# Fitting a nanobody to an SMI1/KNR4 family protein

How can a binder grip a surface that mixes small nonpolar side chains, aromatic rings and a charged arginine? Nonpolar groups need partners of matching shape, while polar groups need to replace the hydrogen bonds they lose on leaving water. This was the problem posed by a site on the SMI1/KNR4 family protein from Komagataeibacter sucrofermentans. All structures here were computed, so every effect on binding is a prediction and none is a measurement.

Target sequence: MSGTGSVIELKKFLVENGALFTPASEDDILALERDVNFPVSEDYKFYLKEFGTILFKDRETYGLGVPETYYLNVLHAYQALQRVPEFPGTMLPLAGSGDGAWYLYDNEERKVFSWQIAGIAENIEKSMLDFLQFFLGLA

Starting nanobody: EVQLQASGGGLVQAGGSLRLSCAASRSISSMLVMGWYRQAPGKQRELVASITSNGITYYPDSVKGRFAISRDNAENTVYLQMNSLKPEDTAVYYCNTVSIREGEFWGQGTQVTVSS

Here is the predicted structure of the unmutated complex.
């Protein structure tokens, strides 16, 4: 991998600085794929298995490894967002980015998009790993 | 827990107007979307209007141009103005809110009956 073992460095930094994770099982991921009716990418599966959800300082991510009624459960959030007209329904929420705005993950393009209600989702050209470094404030 | 109270239904002649109100027990400013649905006997509940947290509205073709949804955050109330009513608008009307943190809530219905 060009650069460095970035995943190892990210996880080490987060653990050393008090992040909380809820790693998901393979069965949790299979259930998600059935419920959203599309497969998720290997990058997204890796995120779910290694982290699930991430709580770090005042930042939080959607994911799995939490009850289905919990507000960070990605299926729960996805189902709520589908009530908003024109929500890009082939993407999964990763994190809130402000009032009425989210970062979404496209499992086919393996890229993060920025989206707000009544807006068009815009590719911000970040992989899952690049996004986590950006969103969690890593230098 | 959010309680929703729908009111304003009644009997009206075709071509007439009604205004429905949905009062919430707490602030609606943070709700992801609020909406009005209707259900006629033997039919599935269908959306007739919705409004997002930033004020964007949606209407299906069956009511577009005749119905208008609005919200008043200071009063914690959502309104549905129904104009040019037709007998096929006869149904029980329900209001609804959705929040990622708190989930989905429904009001009790209010009957709208449009006579020919």
């Amino acid at each position: 991998m060009s650069g460095t073992g970035s995943v190892i460095e990210l996880k080490k930094f987060l653990v050393e600085n008090g992040a909380l994770f809820t790693p998901a099982s393979e069965d949790d991921i299979l259930a998600l794929e059935r419920d959203v009716n599309f497969p998720v990418s290997e990058d997204y599966k890796f995120y779910l298995k290694e982290f699930g959800t991430i709580l770090f300082k005042d930042r939080e991510t959607y994911g799995l490894g939490v009850p289905e009624t919990y507000y960070l459960n990605v299926l729960h959030a996805y189902q709520a967002l589908q009530r908003v007209p024109e929500f890009p329904g082939t993407m999964l929420p990763l994190a809130g980015s402000g009032d009425g705005a989210w970062y979404l993950y496209d499992n086919e393009e393996r890229k993060v998009f920025s989206w707000q209600i009544a807006g068009i989702a815009e590719n911000i050209e970040k992989s899952m790993l690049d996004f986590l470094q950006f969103f969690l404030g890593l230098a | 827990e959010v309680q929703l109270q729908a009111s304003g239904g009644g009997l009206v002649q075709a071509g007439g107007s009604l205004r429905l109100s949905c009062a919430a027990s707490r602030s609606i400013s943070s709700m992801l979307v609020m909406g009005w649905y209707r259900q006629a006997p033997g039919k599935q509940r269908e959306l007739v209007a919705s409004i997002t947290s930033n004020g964007i509205t949606y209407y299906p073709d069956s009511v577009k141009g005749r119905f208008a949804i609005s919200r008043d955050n200071a009063e914690n109330t959502v309104y549905l103005q129904m104009n040019s009513l037709k007998p096929e608008d006869t149904a029980v009307y329900y209001c609804n809110t959705v929040s990622i943190r708190e989930g989905e809530f429904w009001g009790q219905g209010t009957q709208v009956t449009v006579s020919s």

Residues are numbered sequentially along each chain, without an antibody numbering scheme. Each candidate was made from, and compared with, the best design so far, called the baseline.

At the start, the nanobody's Leu32 in CDR1 lay against target Ala80, Leu81, Val84 and Trp102. CDR2 met the target loops bearing Pro85, Ile117 and Ala118, while CDR3 covered the helical stretch from His76 to Arg83.

## CDR3 at the target helix

The first candidate carried I100M in CDR3 and was predicted to strengthen binding. Ile100 had touched target Ala77, Leu81 and Trp102, with a backbone hydrogen bond to His76. Methionine kept those nonpolar contacts and added target Tyr62, probably because its longer, unbranched chain could reach farther. Although binder Asn54 lost a hydrogen bond to the backbone of target Ile117, this became the baseline.

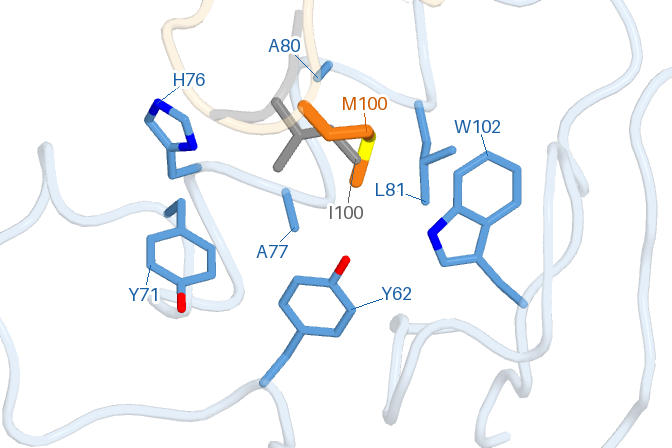
I100M among target Tyr62, His76, Ala77, Leu81 and Trp102, with the old side chain gray, the new one orange and target residues blue. Here and below, any dashes link polar atoms that lie close in one sampled model; the text follows the consensus of the predictions, so the two can differ.

## CDR2 and the target loops

With T52L and Y58F together in CDR2, computed binding went up. Thr52 had touched target Ile117, and leucine also reached Val84. Phenylalanine, lacking tyrosine's hydroxyl, stayed on target Pro85 and added Glu86 and Ala118. Binder Glu104 also settled against target Arg83. Broader nonpolar contact may explain the gain, though neither mutation was tested alone. Both were carried forward.

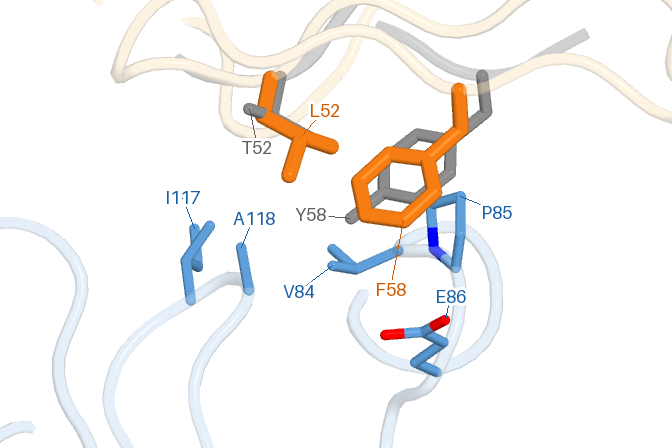
T52L and Y58F beside target Val84, Pro85, Glu86, Ile117 and Ala118.

## The charged contact at target Arg83

E104D in CDR3 ranked worse. Glu104 had both formed a salt bridge with target Arg83 and rested against it. Aspartate, one methylene shorter, kept only the bridge, which suggested that length mattered as well as charge. Glutamate stayed.

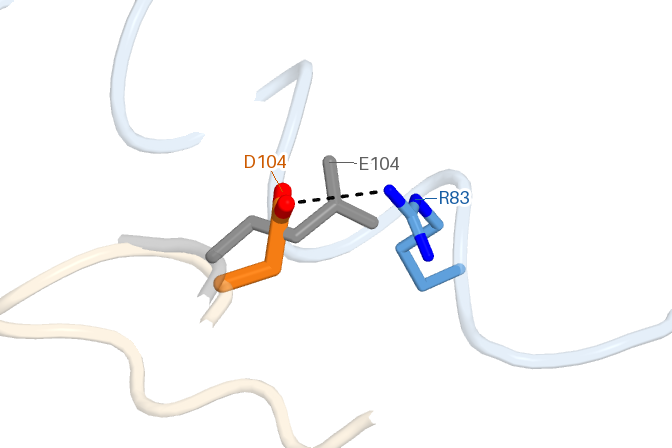
E104D next to target Arg83.

## Contacts near target Ile117, Ala118 and Tyr71

A candidate combining N54W in CDR2 with R101Q in CDR3 was far less likely to bind, by the model. Asn54 had only grazed target Ile117 and Ala118, while Arg101 had lain against Tyr71. No reliable binding arrangement emerged, leaving it unclear whether the bulky tryptophan or the loss of arginine was responsible. Both mutations were dropped.

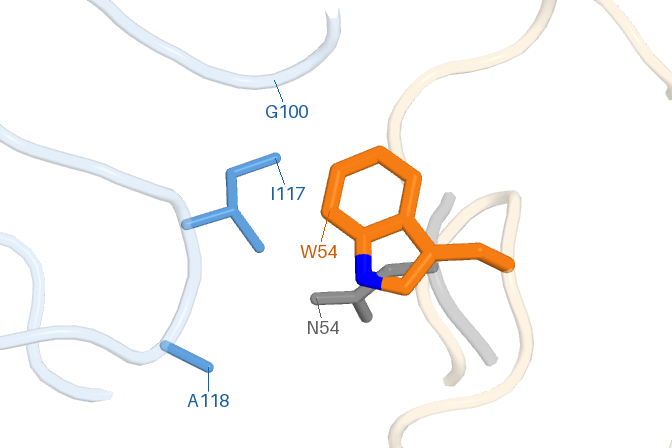
N54W near target Gly100, Ile117 and Ala118, with the variant laid onto the earlier design's pose.

I56R in CDR2 left computed binding about the same. Isoleucine's nonpolar contact with target Ala118 gave way to a hydrogen bond from arginine to that residue's backbone. One interaction seemed to compensate for the other, and the baseline kept Ile56.

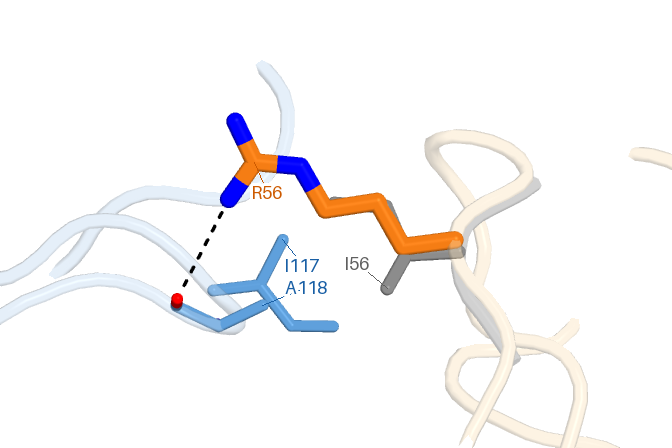
I56R beside target Ile117 and Ala118.

The next candidate joined L52F and I56V in CDR2 to R101I and E104D in CDR3, and it ranked far worse. Phe52 added target Pro85 to leucine's contacts, Val56 still touched Ala118, and Ile101 still touched Tyr71. Binder Asn54 even regained its hydrogen bond. However, Asp104 again kept only its salt bridge to target Arg83, and binder Val33 lost contact with that arginine. A looser hold there may have contributed, but the contacts did not readily explain so large a drop. The set was discarded.

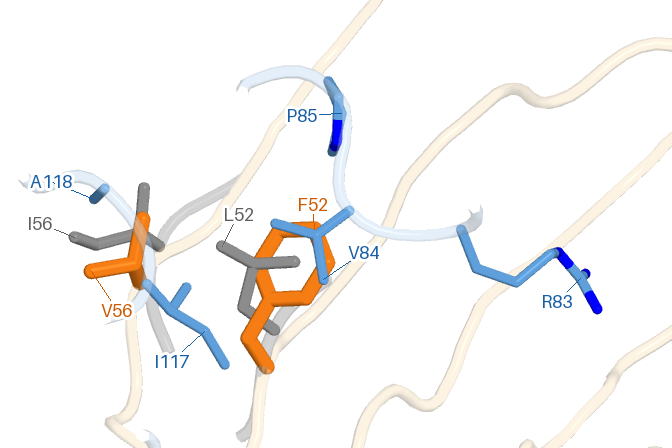
L52F and I56V with target Arg83, Val84, Pro85, Ile117 and Ala118.

## Loop residues at the rim

On its own, E102P in CDR3 was predicted to diminish binding sharply. Glu102 had merely brushed target His76, yet with proline the model could not place the nanobody reliably. Proline restricts backbone rotation and lacks an amide hydrogen, so it may have distorted the loop carrying binder Met100 and Arg101. It was not kept.

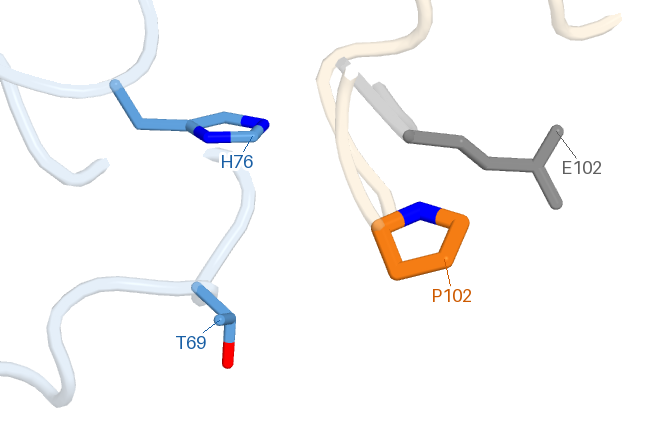
E102P near target Thr69 and His76.

S50G, L52T and S53L in CDR2, together with E102D in CDR3, were predicted to boost binding. Glycine gave up serine's faint contact with target Pro85, and the restored Thr52 kept Ile117 but let go of Val84. Leu53 skimmed target Gly100 as well as the Ile117 that serine had grazed, while Asp102, like glutamate, only brushed His76. Elsewhere, binder Asn96 gained a hydrogen bond to target Arg83, and Glu104 retained only its salt bridge.

The new hydrogen bond may have helped, but the mutated residues' own contacts offered little explanation, and none could be credited alone. All four entered the baseline.

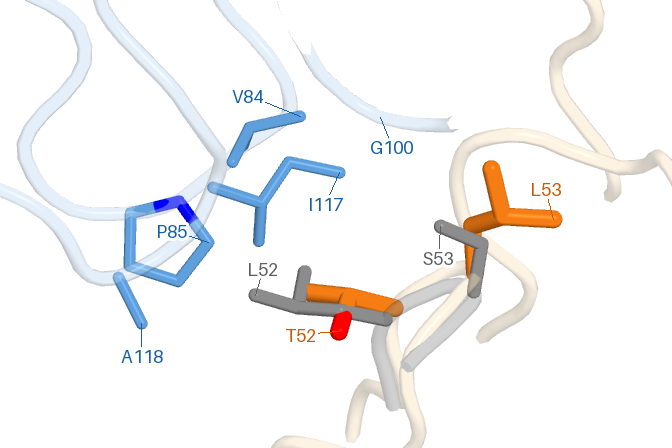
L52T and S53L near target Val84, Pro85, Gly100, Ile117 and Ala118.

## Around target Pro85 and Ile117

Computed binding fell steeply with F58A in CDR2. Phe58 had rested on target Pro85, whereas alanine made no lasting contact with the target. Aromatic rings pair well with proline's ring, and a methyl group was presumably too small to substitute. A regained hydrogen bond from binder Asn54 to target Ile117 did not compensate, so Phe58 remained.

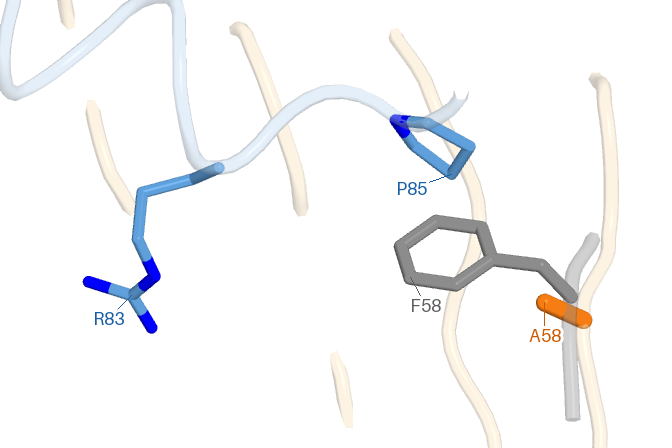
F58A with target Arg83 and Pro85.

The CDR2 pair T52I and L53A was predicted to weaken binding. Ile52 added target Pro85 to threonine's contact with Ile117, but Ala53 lost leucine's light touch on Gly100 and Ile117. Binder Leu32, Asn54 and Ile56 also slipped off target Trp102, Ile117 and Ala118, respectively. A local gain apparently came with a poorer overall fit, and the pair was set aside.

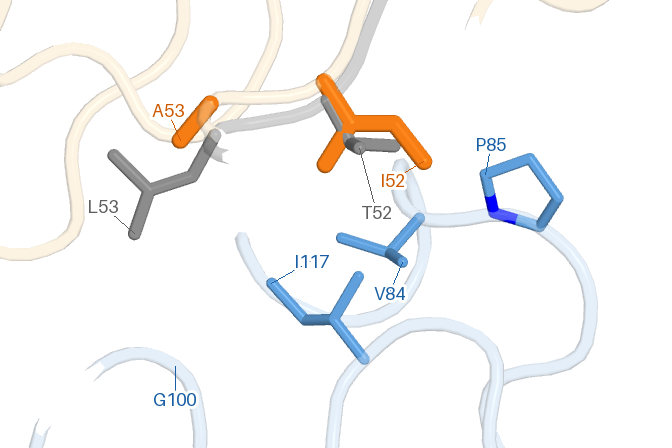
T52I and L53A beside target Val84, Pro85, Gly100 and Ile117.

## Nonpolar contacts across the loops

L32F and V33I in CDR1, T52V in CDR2 and R101W in CDR3 together ranked far worse. Leu32 had nestled among target Ala80, Leu81, Val84 and Trp102, with Val33 against Arg83 and Val84. Thr52 had met target Ile117, and Arg101 had met Tyr71. The candidate yielded no dependable complex. Larger side chains may have crowded the interface, but no single cause could be identified, and none of the mutations was retained.

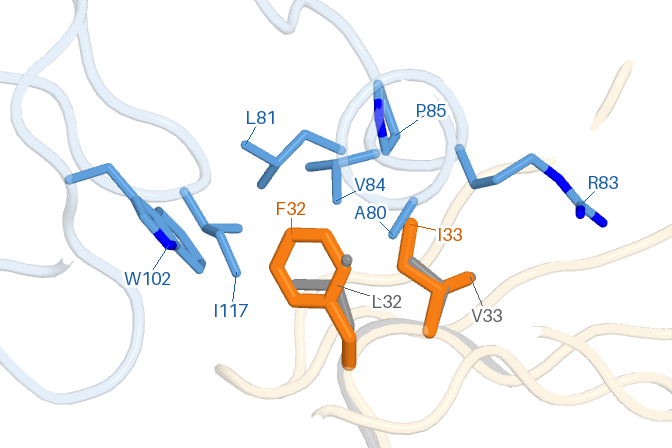
L32F and V33I near target Ala80, Leu81, Arg83, Val84 and Trp102, with the variant overlaid on the earlier design's pose.

F58N in CDR2 made the nanobody much less likely to bind, by the model. Like alanine, asparagine lost the contact with target Pro85 and found no steady replacement. Neither a small nonpolar group nor a polar amide had stood in for the ring, which pointed to a need for a broad nonpolar face. Phe58 stayed.

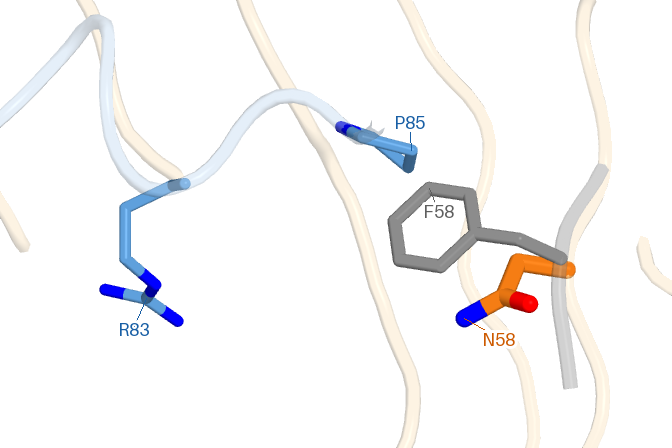
F58N near target Arg83 and Pro85.

## The flanks at target Asp99 and Arg83

Computed binding went down when N54Y in CDR2 was paired with E104D in CDR3. Tyr54 kept asparagine's contact with target Ile117, added Gly100 and hydrogen-bonded to the backbone of Asp99. Asp104 preserved the salt bridge to target Arg83. These contacts did not explain the decline, although E104D had already ranked worse alone in an earlier baseline. Neither mutation was adopted.

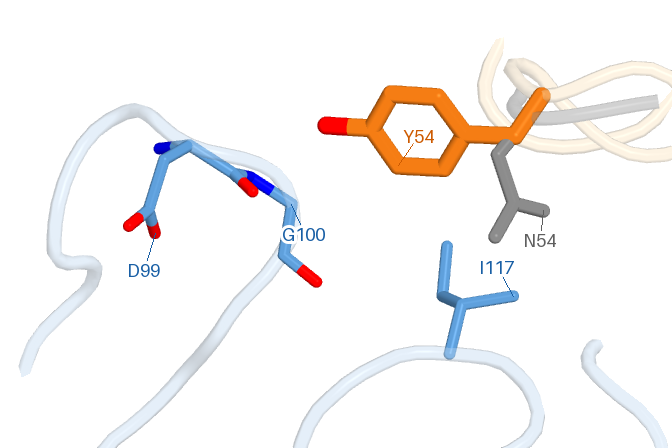
N54Y beside target Asp99, Gly100 and Ile117.

## CDR3 along target Tyr71 to Arg83

Together, V98W and R101V in CDR3 were predicted to weaken binding greatly. Val98 had fitted against target Ala80 and Arg83, and Arg101 against Tyr71, but the candidate had no trustworthy pose. Tryptophan may have been too large for valine's place against the helix, or the loss of arginine may have mattered. The baseline was unchanged.

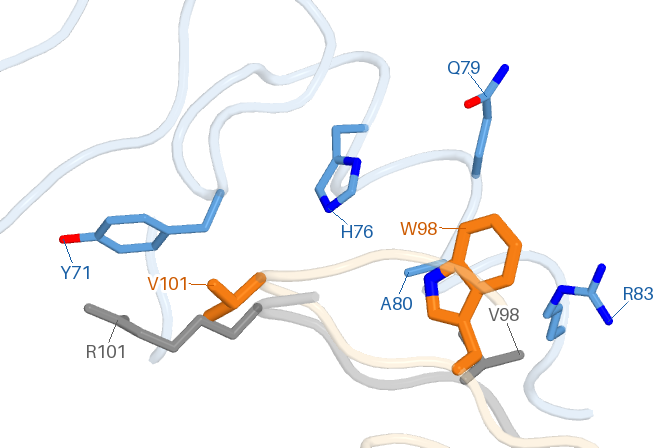
V98W and R101V with target Tyr71, His76, Gln79, Ala80 and Arg83.

M100I with G103H, both in CDR3, ranked far worse. Isoleucine kept the backbone hydrogen bond to target His76 and the contacts with Ala77, Leu81 and Trp102, but lost Tyr62. Gly103 had grazed target His76, whereas histidine leaned on Thr69. Losing Tyr62 fitted the earlier preference for methionine, though replacing a flexible glycine could also have strained the loop. Both mutations were rejected.

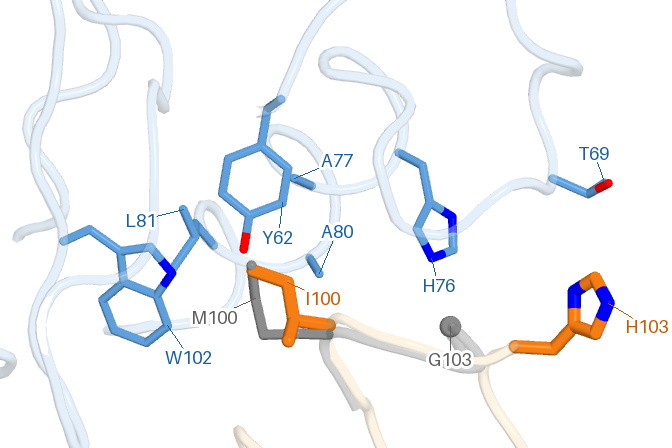
M100I and G103H among target Tyr62, Thr69, His76, Ala77, Leu81 and Trp102.

## What the site asks of a binder

The best design carried S50G, S53L, Y58F, I100M and E102D, with position 52 back at threonine. It ranked far better than the start, and its interface was modelled with confidence.

Final nanobody: EVQLQASGGGLVQAGGSLRLSCAASRSISSMLVMGWYRQAPGKQRELVAGITLNGITFYPDSVKGRFAISRDNAENTVYLQMNSLKPEDTAVYYCNTVSMRDGEFWGQGTQVTVSS

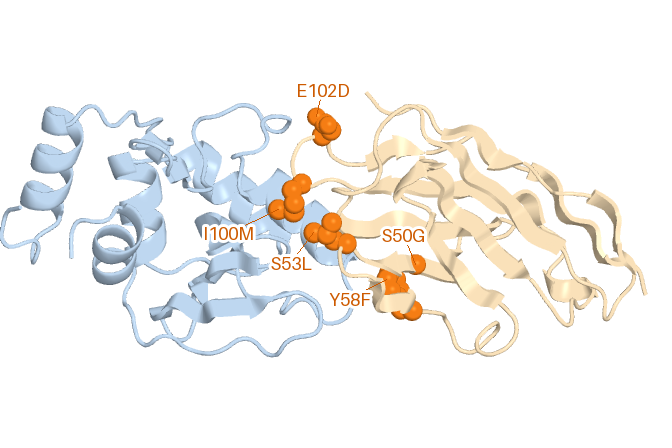
The whole final complex, with the target pale blue, the binder pale orange and side chains that differ from the start shown as orange spheres.

The predictions favored a long, flexible nonpolar side chain at binder position 100, reaching target Tyr62 and Trp102, and an aromatic ring at 58 against target Pro85. Binder Leu32, Val33 and Val98 supplied compact nonpolar contacts along the target's Ala80 to Val84 stretch. Target Arg83 was held by a salt bridge from binder Glu104 and hydrogen bonds from Asn96 and framework Tyr37. Binder Thr52, Asn54 and Ile56 covered target Ile117 and Ala118, with arginine also tolerated at 56. Binder Arg101 lay on target Tyr71, and every candidate replacing it ranked far worse, though each carried other mutations.

The clearest things to avoid in the binder, by the model, were alanine or asparagine at 58, proline at 102 and the shorter aspartate at 104. Bulky aromatics at 32, 52, 54 and 98 also fared poorly, but only in combinations, so they remained suspects. Overall, the predictions favored side chains that fitted without disturbing their neighbors, and extra contacts alone did not ensure a better rank.